Researcher: The target is the regulatory protein MgsR, or possibly one domain of it: MSYIFLQYPKCSTCKKAQNWLNWNKVSYESRHIVDETPSIDELTTWIEKSGLPVEKFFNSNGIVYKNMGLKDKLPEMSKEEKIDLLSTNGMLIKRPIFVSDNLVLIGFKEADWKKILEL

The starting minibinder is: GEESEEEREEYEVMIRQLERRVARVKSKRDRRRLERYLREVKRLRGSKRGRKIFEKAFFFLFRVRRRERRQQ

The two are predicted to dock like this:
């Protein structure tokens, strides 16, 4: 099973998730969510796999989200436009993301990650 | 505080990303307008007015880039 861990290294939640993964000896490839921002195709696939609404993929607590007034703008946008917007700037994307062929985990919640990864 | 420092770093990343994307705008008129927004965003860094100008620039760029992609 090949896992990719998308992170922003200076994010405290990402640091917590990475330490947790390493403690549990989970193997993964690390990917910088800003320098290697997910493509429209990747986001489309991950959102569908997750079963979550596209809004869950936005970093709604971030200064970027707030500065762009996205709370008021997202309801006016199509799903396609939202995915396009996410692909323009990795700082808009909720992090960390942990993905494989069979799963998508978004945002670090230790209990959820433990259960889904069977740890 | 810690949240304030992390917020400043996120904002600086955003400005750099905006600069990179503006440089790729094909329309000279649109690019000039966005460059004026960028200068104001940098000058007003950290202020309420700077954040509003950033918002306008970001969405203007978003719509310009979508238009340009459809024309290709």

Modeller: All structures and binding outcomes here are computed predictions, not measurements.

Researcher: With the starting design as the template, what does E10W do?

Modeller: The modelled interface deteriorates sharply, and the binder has no reliable placement. Its Glu10 pairs with the target's Arg95, hydrogen-bonds to the Ile63 backbone and lies against Ile63 and Met91. Tryptophan removes the charge and adds bulk, and either could be the problem.

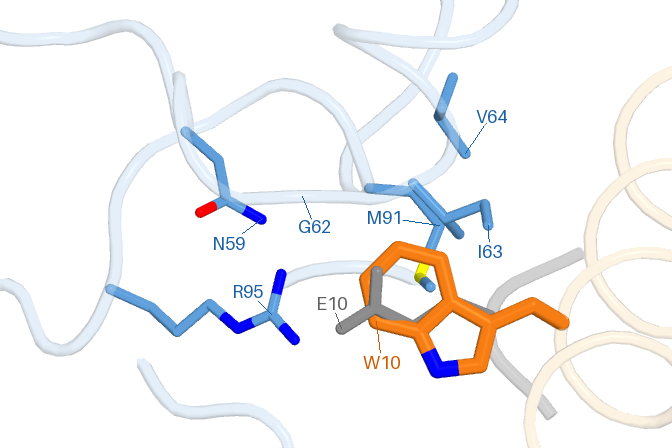
E10W is shown near the target's Ile63, Met91 and Arg95, with the old side chain gray, the new one orange and target residues blue. The close-ups each come from a single predicted structure, whose polar contacts are dashed; the description keeps to bonds found in a majority of the models.

Researcher: What about E7V with E9Y?

Modeller: Computed binding goes down. Val7 meets the target's Ile63, as Glu7 does. Tyr9 rests against the target's Tyr8 and Lys10 but gives up Glu9's salt bridge to that lysine. The lost pairing is a plausible cause, though the mutations come together.

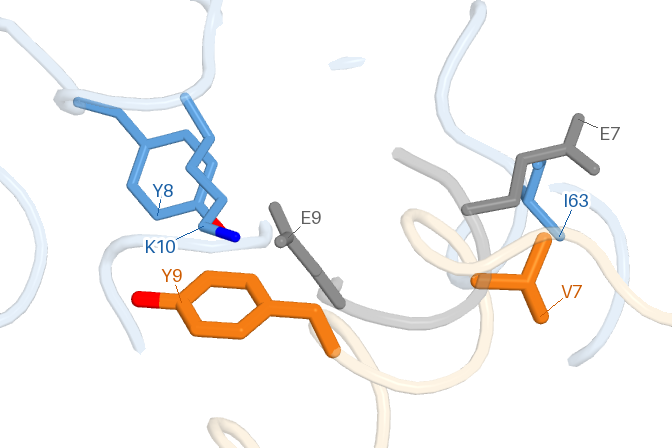
E9Y and E7V are shown with the target's Tyr8, Lys10 and Ile63.

Researcher: And F54L, F62R and R63Q together?

Modeller: Predicted affinity decreases greatly, with no dependable bound arrangement. In the template's third helix, Phe54 contacts the target's Met68, Phe62 covers Met77, Asp84, Leu85 and Thr88, and Arg63 pairs with Glu81. Putting a charge on Phe62's partly greasy patch may be costly, but any of these mutations could contribute.

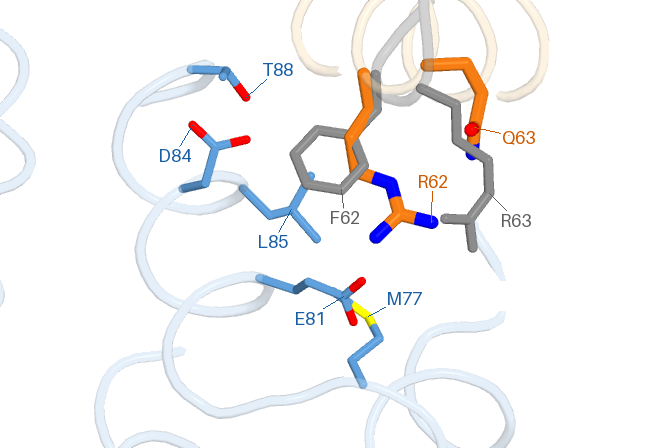
F62R and R63Q are shown with the target's Met77, Glu81, Asp84, Leu85 and Thr88.

Researcher: How does V13A with L18T fare?

Modeller: The modelled interface improves, and this candidate becomes the template. Ala13 keeps valine's contact with the target's Met91, while Thr18 grazes Asn89, where leucine has no steady partner. The binder's Glu6 gains a hydrogen bond to the target's Ser12 backbone, and Glu9 gains one to Tyr8. Smaller side chains may let the first helix settle closer, though neither mutation can be credited alone.

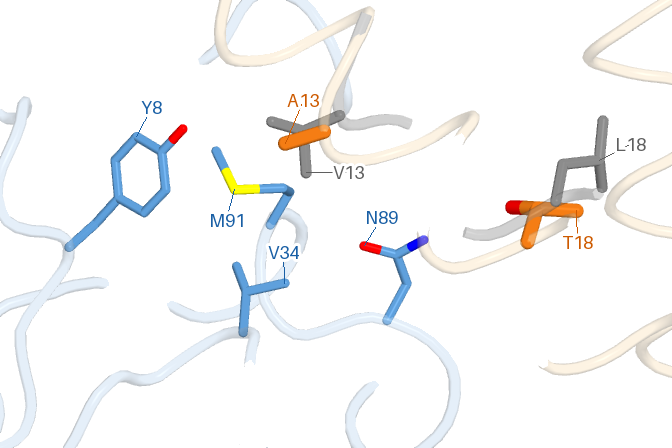
V13A and L18T are shown with the target's Tyr8, Val34, Asn89 and Met91.

Researcher: What happens with M14E, R51L and F58I?

Modeller: They are predicted to impair binding severely. The binder's Met14 and Phe58 share a largely nonpolar patch that includes the target's Met68, Asn89 and Leu92. Glu14 keeps only Val64 and Met91, losing the backbone hydrogen bond to Asn89, and Ile58 reaches only Met68. Leu51 settles against the target's Asn67, but a charge and a short branched side chain probably suit the shared patch poorly.

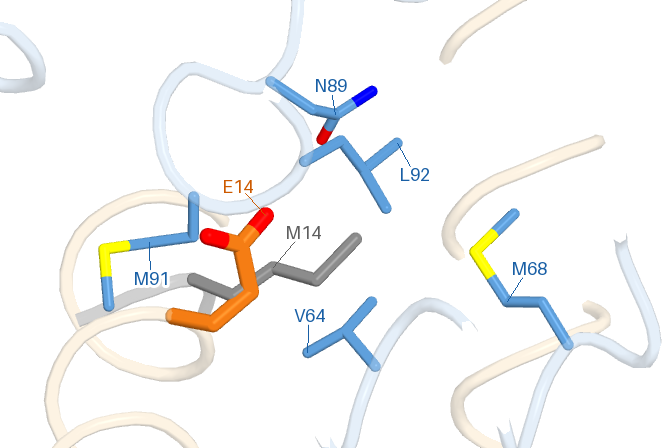
M14E is shown with the target's Val64, Met68, Asn89, Met91 and Leu92.

Researcher: Take E6R, E55A and R65Q next.

Modeller: Computed binding goes down. Arg6 loses the hydrogen bond to the target's Ser12 and only brushes Lys10. Ala55 stays on Met68 but cannot pair with Lys73. Gln65 has no steady partner, whereas Arg65 engages the target's Asp84, Ser87 and Thr88. These losses seem to outweigh new hydrogen bonds from the binder's Gln17 and Arg51.

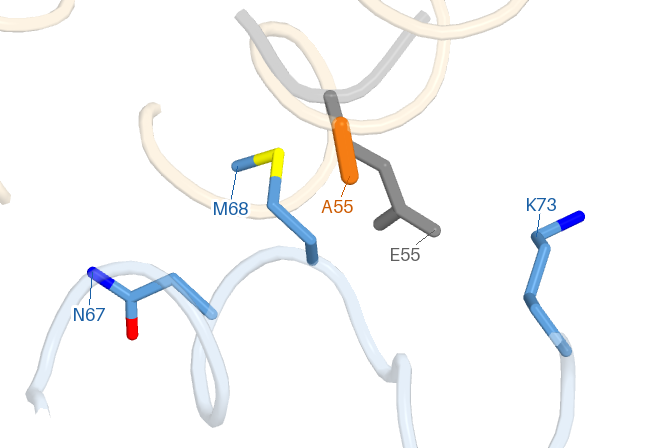
E55A is shown with the target's Asn67, Met68 and Lys73.

Researcher: What does E9D alone do?

Modeller: Predicted affinity increases, so Asp9 joins Ala13 and Thr18 in the template. The shorter acid keeps the hydrogen bond to the target's Tyr8 and the salt bridge to Lys10, perhaps with less flexibility to give up on binding. The contacts don't explain the gain, since the binder's Glu10 actually loses its hold on the target's Ile63.

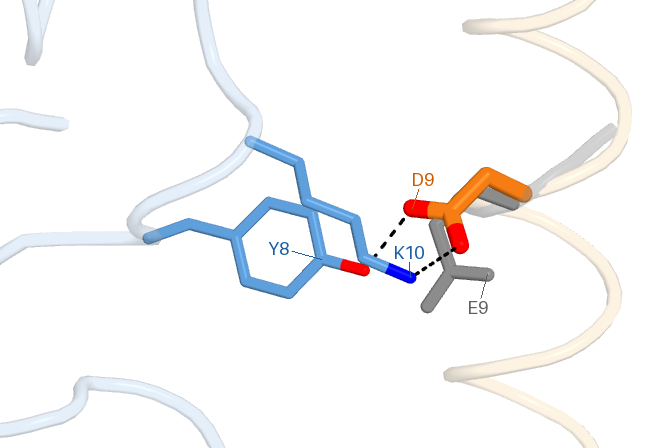
E9D is shown with the target's Tyr8 and Lys10.

Researcher: And E55A by itself?

Modeller: It is predicted to diminish binding. Alanine still touches the target's Met68, but the salt bridge to Lys73 disappears and nothing replaces it. That suggests the charge pair is useful in this template.

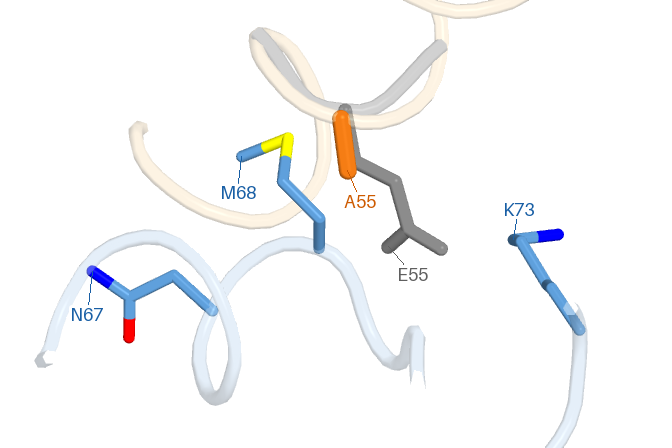
E55A is shown beside the target's Asn67, Met68 and Lys73.

Researcher: What about E7P?

Modeller: The modelled interface deteriorates greatly. Pro7 still meets the target's Ile63, while the binder's Met14 loses Met68 and Gln17 gains a hydrogen bond to Asn89. Those shifts hardly explain so large a drop. Proline lacks a backbone amide hydrogen and may distort the first helix.

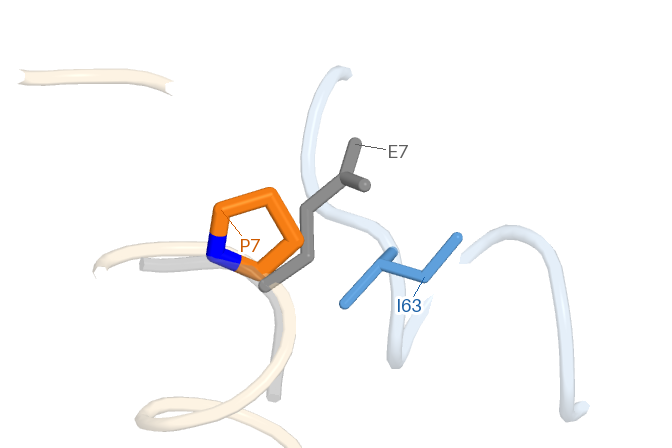
E7P is shown with the target's Ile63.

Researcher: How do E7V, F54L and E55R do together?

Modeller: Computed binding goes down steeply. Val7 retains the target's Ile63, but Leu54 makes much lighter contact with Met68 than phenylalanine does. Arg55 trades the Lys73 salt bridge for a hydrogen bond to the Asn67 backbone, and may repel the lysine. The binder's Met14 also loses Asn89, Met91 and Leu92, so the damage seems to extend across both helices.

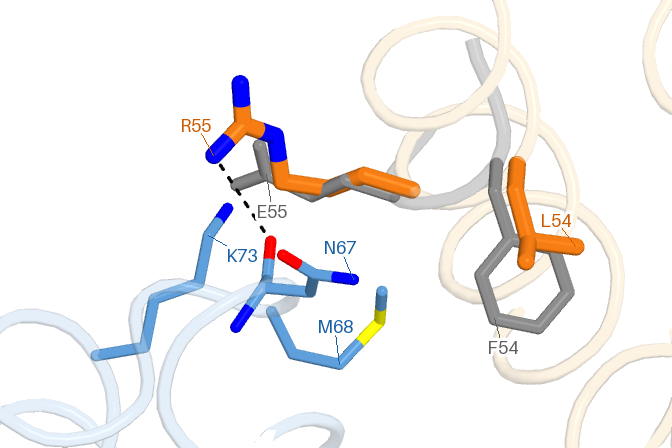
E55R and F54L are shown with the target's Asn67, Met68 and Lys73.

Researcher: And E55F?

Modeller: Predicted affinity decreases. The ring lies against the target's Asn67 and Met68 but cannot form a salt bridge with Lys73. The binder's Phe54 also loses Met68 and Phe59 loses Leu85, so the added surface apparently comes at its neighbours' expense.

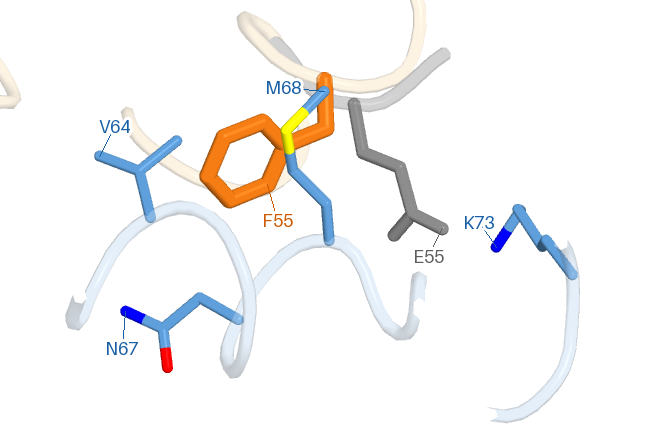
E55F is shown with the target's Val64, Asn67, Met68 and Lys73.

Researcher: What does R69Q do?

Modeller: It is predicted to impair binding. The binder's Arg69 forms a salt bridge with the target's Asp84, which neutral glutamine only skims. Arg21 on the first helix also loses its hydrogen bonds to the target's Ser87 and Thr88 backbones. A positive charge seems to help secure this end of the interface.

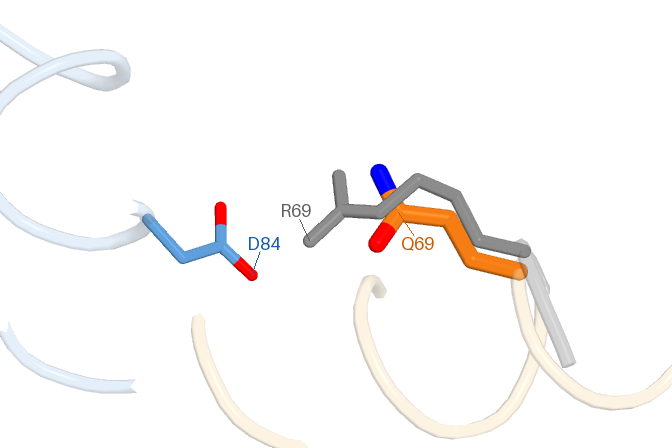
R69Q is shown with the target's Asp84.

Researcher: What about A13K?

Modeller: The modelled interface deteriorates markedly. Lysine reaches the target's Tyr8 as well as Met91, but the binder's Met14 loses Met91 and Thr18 loses a hydrogen bond to Asn89. Despite some new contacts from Glu6 and Gln17, a long, charged side chain here probably disturbs how the helix sits.

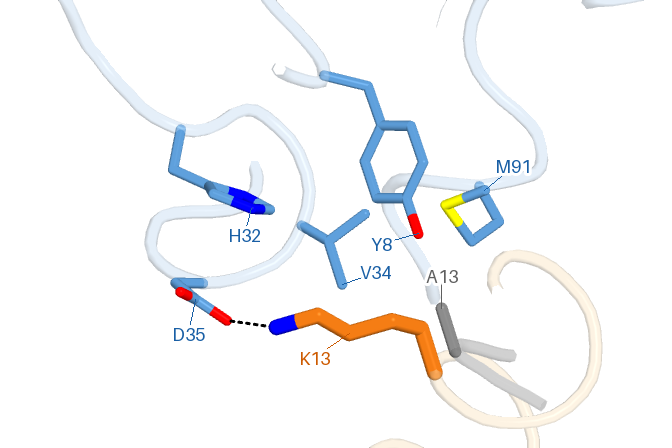
A13K is shown with the target's Tyr8, Val34, Asp35 and Met91.

Researcher: And E10Y with R21W?

Modeller: Computed binding goes down. Tyr10 touches the target's Tyr8 and Met91 but forfeits the Arg95 salt bridge. Trp21 keeps the hydrogen bond to the Thr88 backbone and drops the one to Ser87. The rings seem a poor exchange for these polar contacts, though their separate effects are unknown.

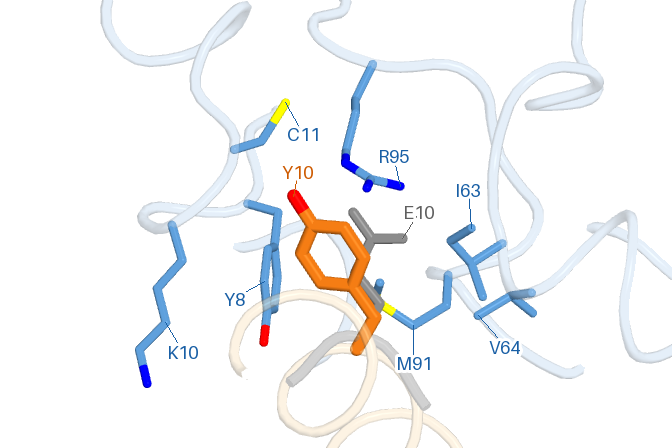
E10Y is shown with the target's Tyr8, Ile63, Met91 and Arg95.

Researcher: How about E10S with Y11F?

Modeller: The pair is predicted to diminish binding. Ser10 loses the target's Arg95 and only grazes its surroundings, while Phe11, like tyrosine, hardly engages the target. With small and large replacements at position 10 both faring poorly, the missing charge is a likelier common cause than bulk.

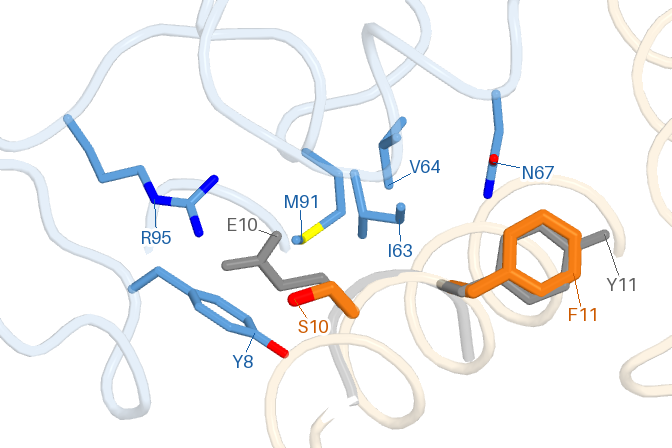
E10S and Y11F are shown with the target's Ile63, Val64, Asn67, Met91 and Arg95.

Researcher: What happens with M14A, E55A and F58M?

Modeller: Predicted affinity increases, and all three mutations enter the template. Ala14 gives up much of methionine's packing but keeps the target's Met91 and the backbone hydrogen bond to Asn89. Met58 retains Met68, Asn89 and Leu92, and Ala55 stays on Met68. New contacts join the binder's Arg51 to Asn67, Leu61 to Thr88 and Phe62 to Glu81.

Researcher: How does that square with E55A on its own?

Modeller: The Lys73 salt bridge is still lost, so the other mutations presumably compensate or change its value. A smaller residue at 14 and a flexible one at 58 may let the helices repack, but their contributions can't be separated.

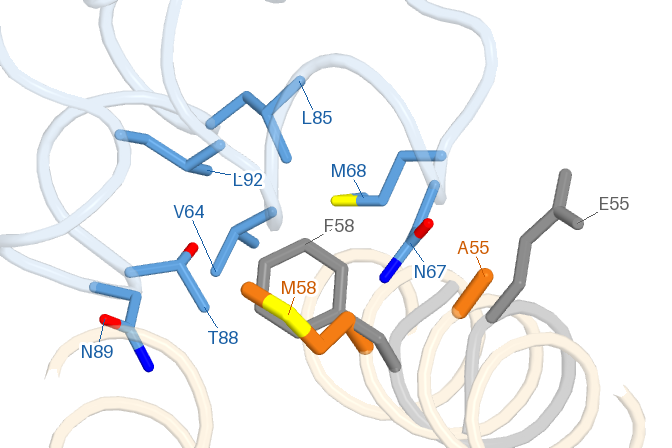
F58M and E55A are shown with the target's Met68, Leu85, Asn89 and Leu92.

Researcher: What about Y11K with A55S?

Modeller: Computed binding is essentially unchanged, so the template stays. Lys11 leans on the target's Ile63, which tyrosine only brushes, and Ser55 meets Met68 just as alanine does. Both swaps appear tolerated without adding much.

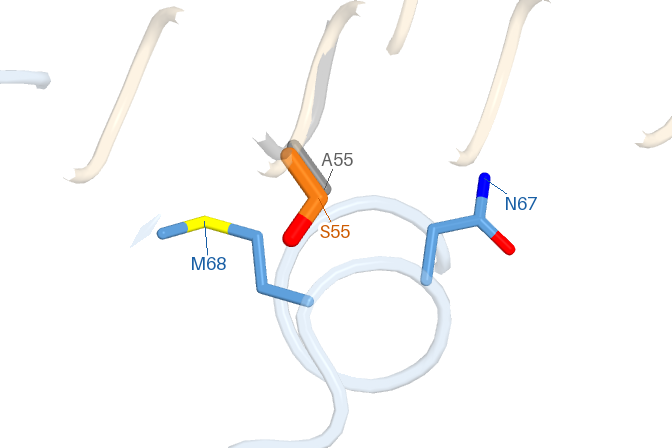
A55S is shown with the target's Asn67 and Met68.

Researcher: And Y11F, I15R and G46I?

Modeller: Predicted affinity holds about level, and the template is kept. Phe11 skims the target's Ile63 and Asn67 as tyrosine does, position 15 has no steady partner either way, and Ile46, in a binder loop, just reaches Ile63. Arg51 gains a hydrogen bond to the target's Asn67, to little apparent effect.

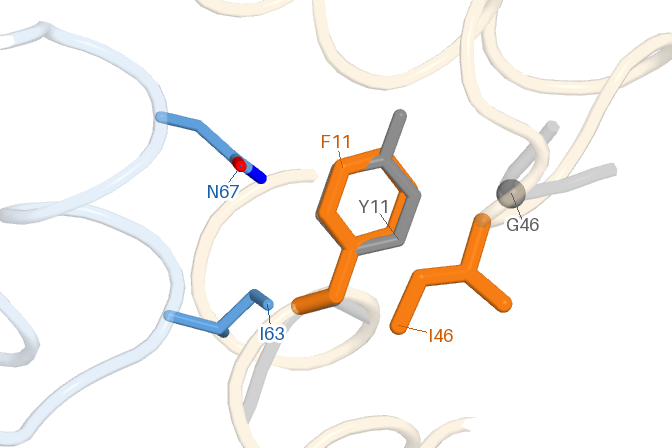
Y11F and G46I are shown with the target's Ile63 and Asn67.

Researcher: Which design comes out best overall?

Modeller: The template carrying E9D, V13A, M14A, L18T, E55A and F58M. Its interface is confidently modelled, and its predicted binding is far better than the starting design's: GEESEEERDEYEAAIRQTERRVARVKSKRDRRRLERYLREVKRLRGSKRGRKIFAKAMFFLFRVRRRERRQQ

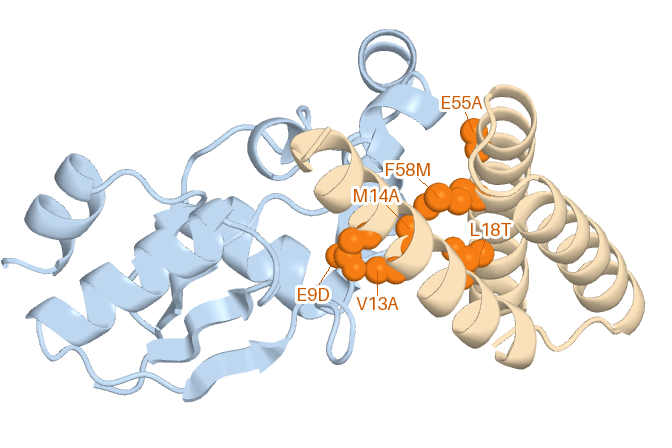
The final complex is shown with the target pale blue, the binder pale orange and side chains that differ from the start as orange spheres.

Researcher: What does this target want from a binder?

Modeller: The predictions favor nonpolar packing flanked by matched charges. On the binder's first helix, they favor acids at 9 and 10 for the target's Lys10 and Arg95, with aspartate preferred at 9. Small residues at 13 and 14 suit the area by Met91, while Gln17, Thr18 and Arg21 supply hydrogen bonds around the target's Ser87 to Gly90.

On the binder's third helix, Met58, Phe59 and Phe62 cover the target's Met68, Leu70, Met77, Leu85 and Leu92, and Arg66 and Arg69 meet its acidic Glu80 and Asp84. Position 55 depends on context: glutamate beats alanine and phenylalanine alongside Met14 and Phe58, yet alanine serves alongside Ala14 and Met58.

The predictions argue against proline at 7, lysine at 13 and removing the charge at 10 or 69. Less certainly, because those mutations come in groups, they also disfavor charges at 14 and 62 and leucine at 54.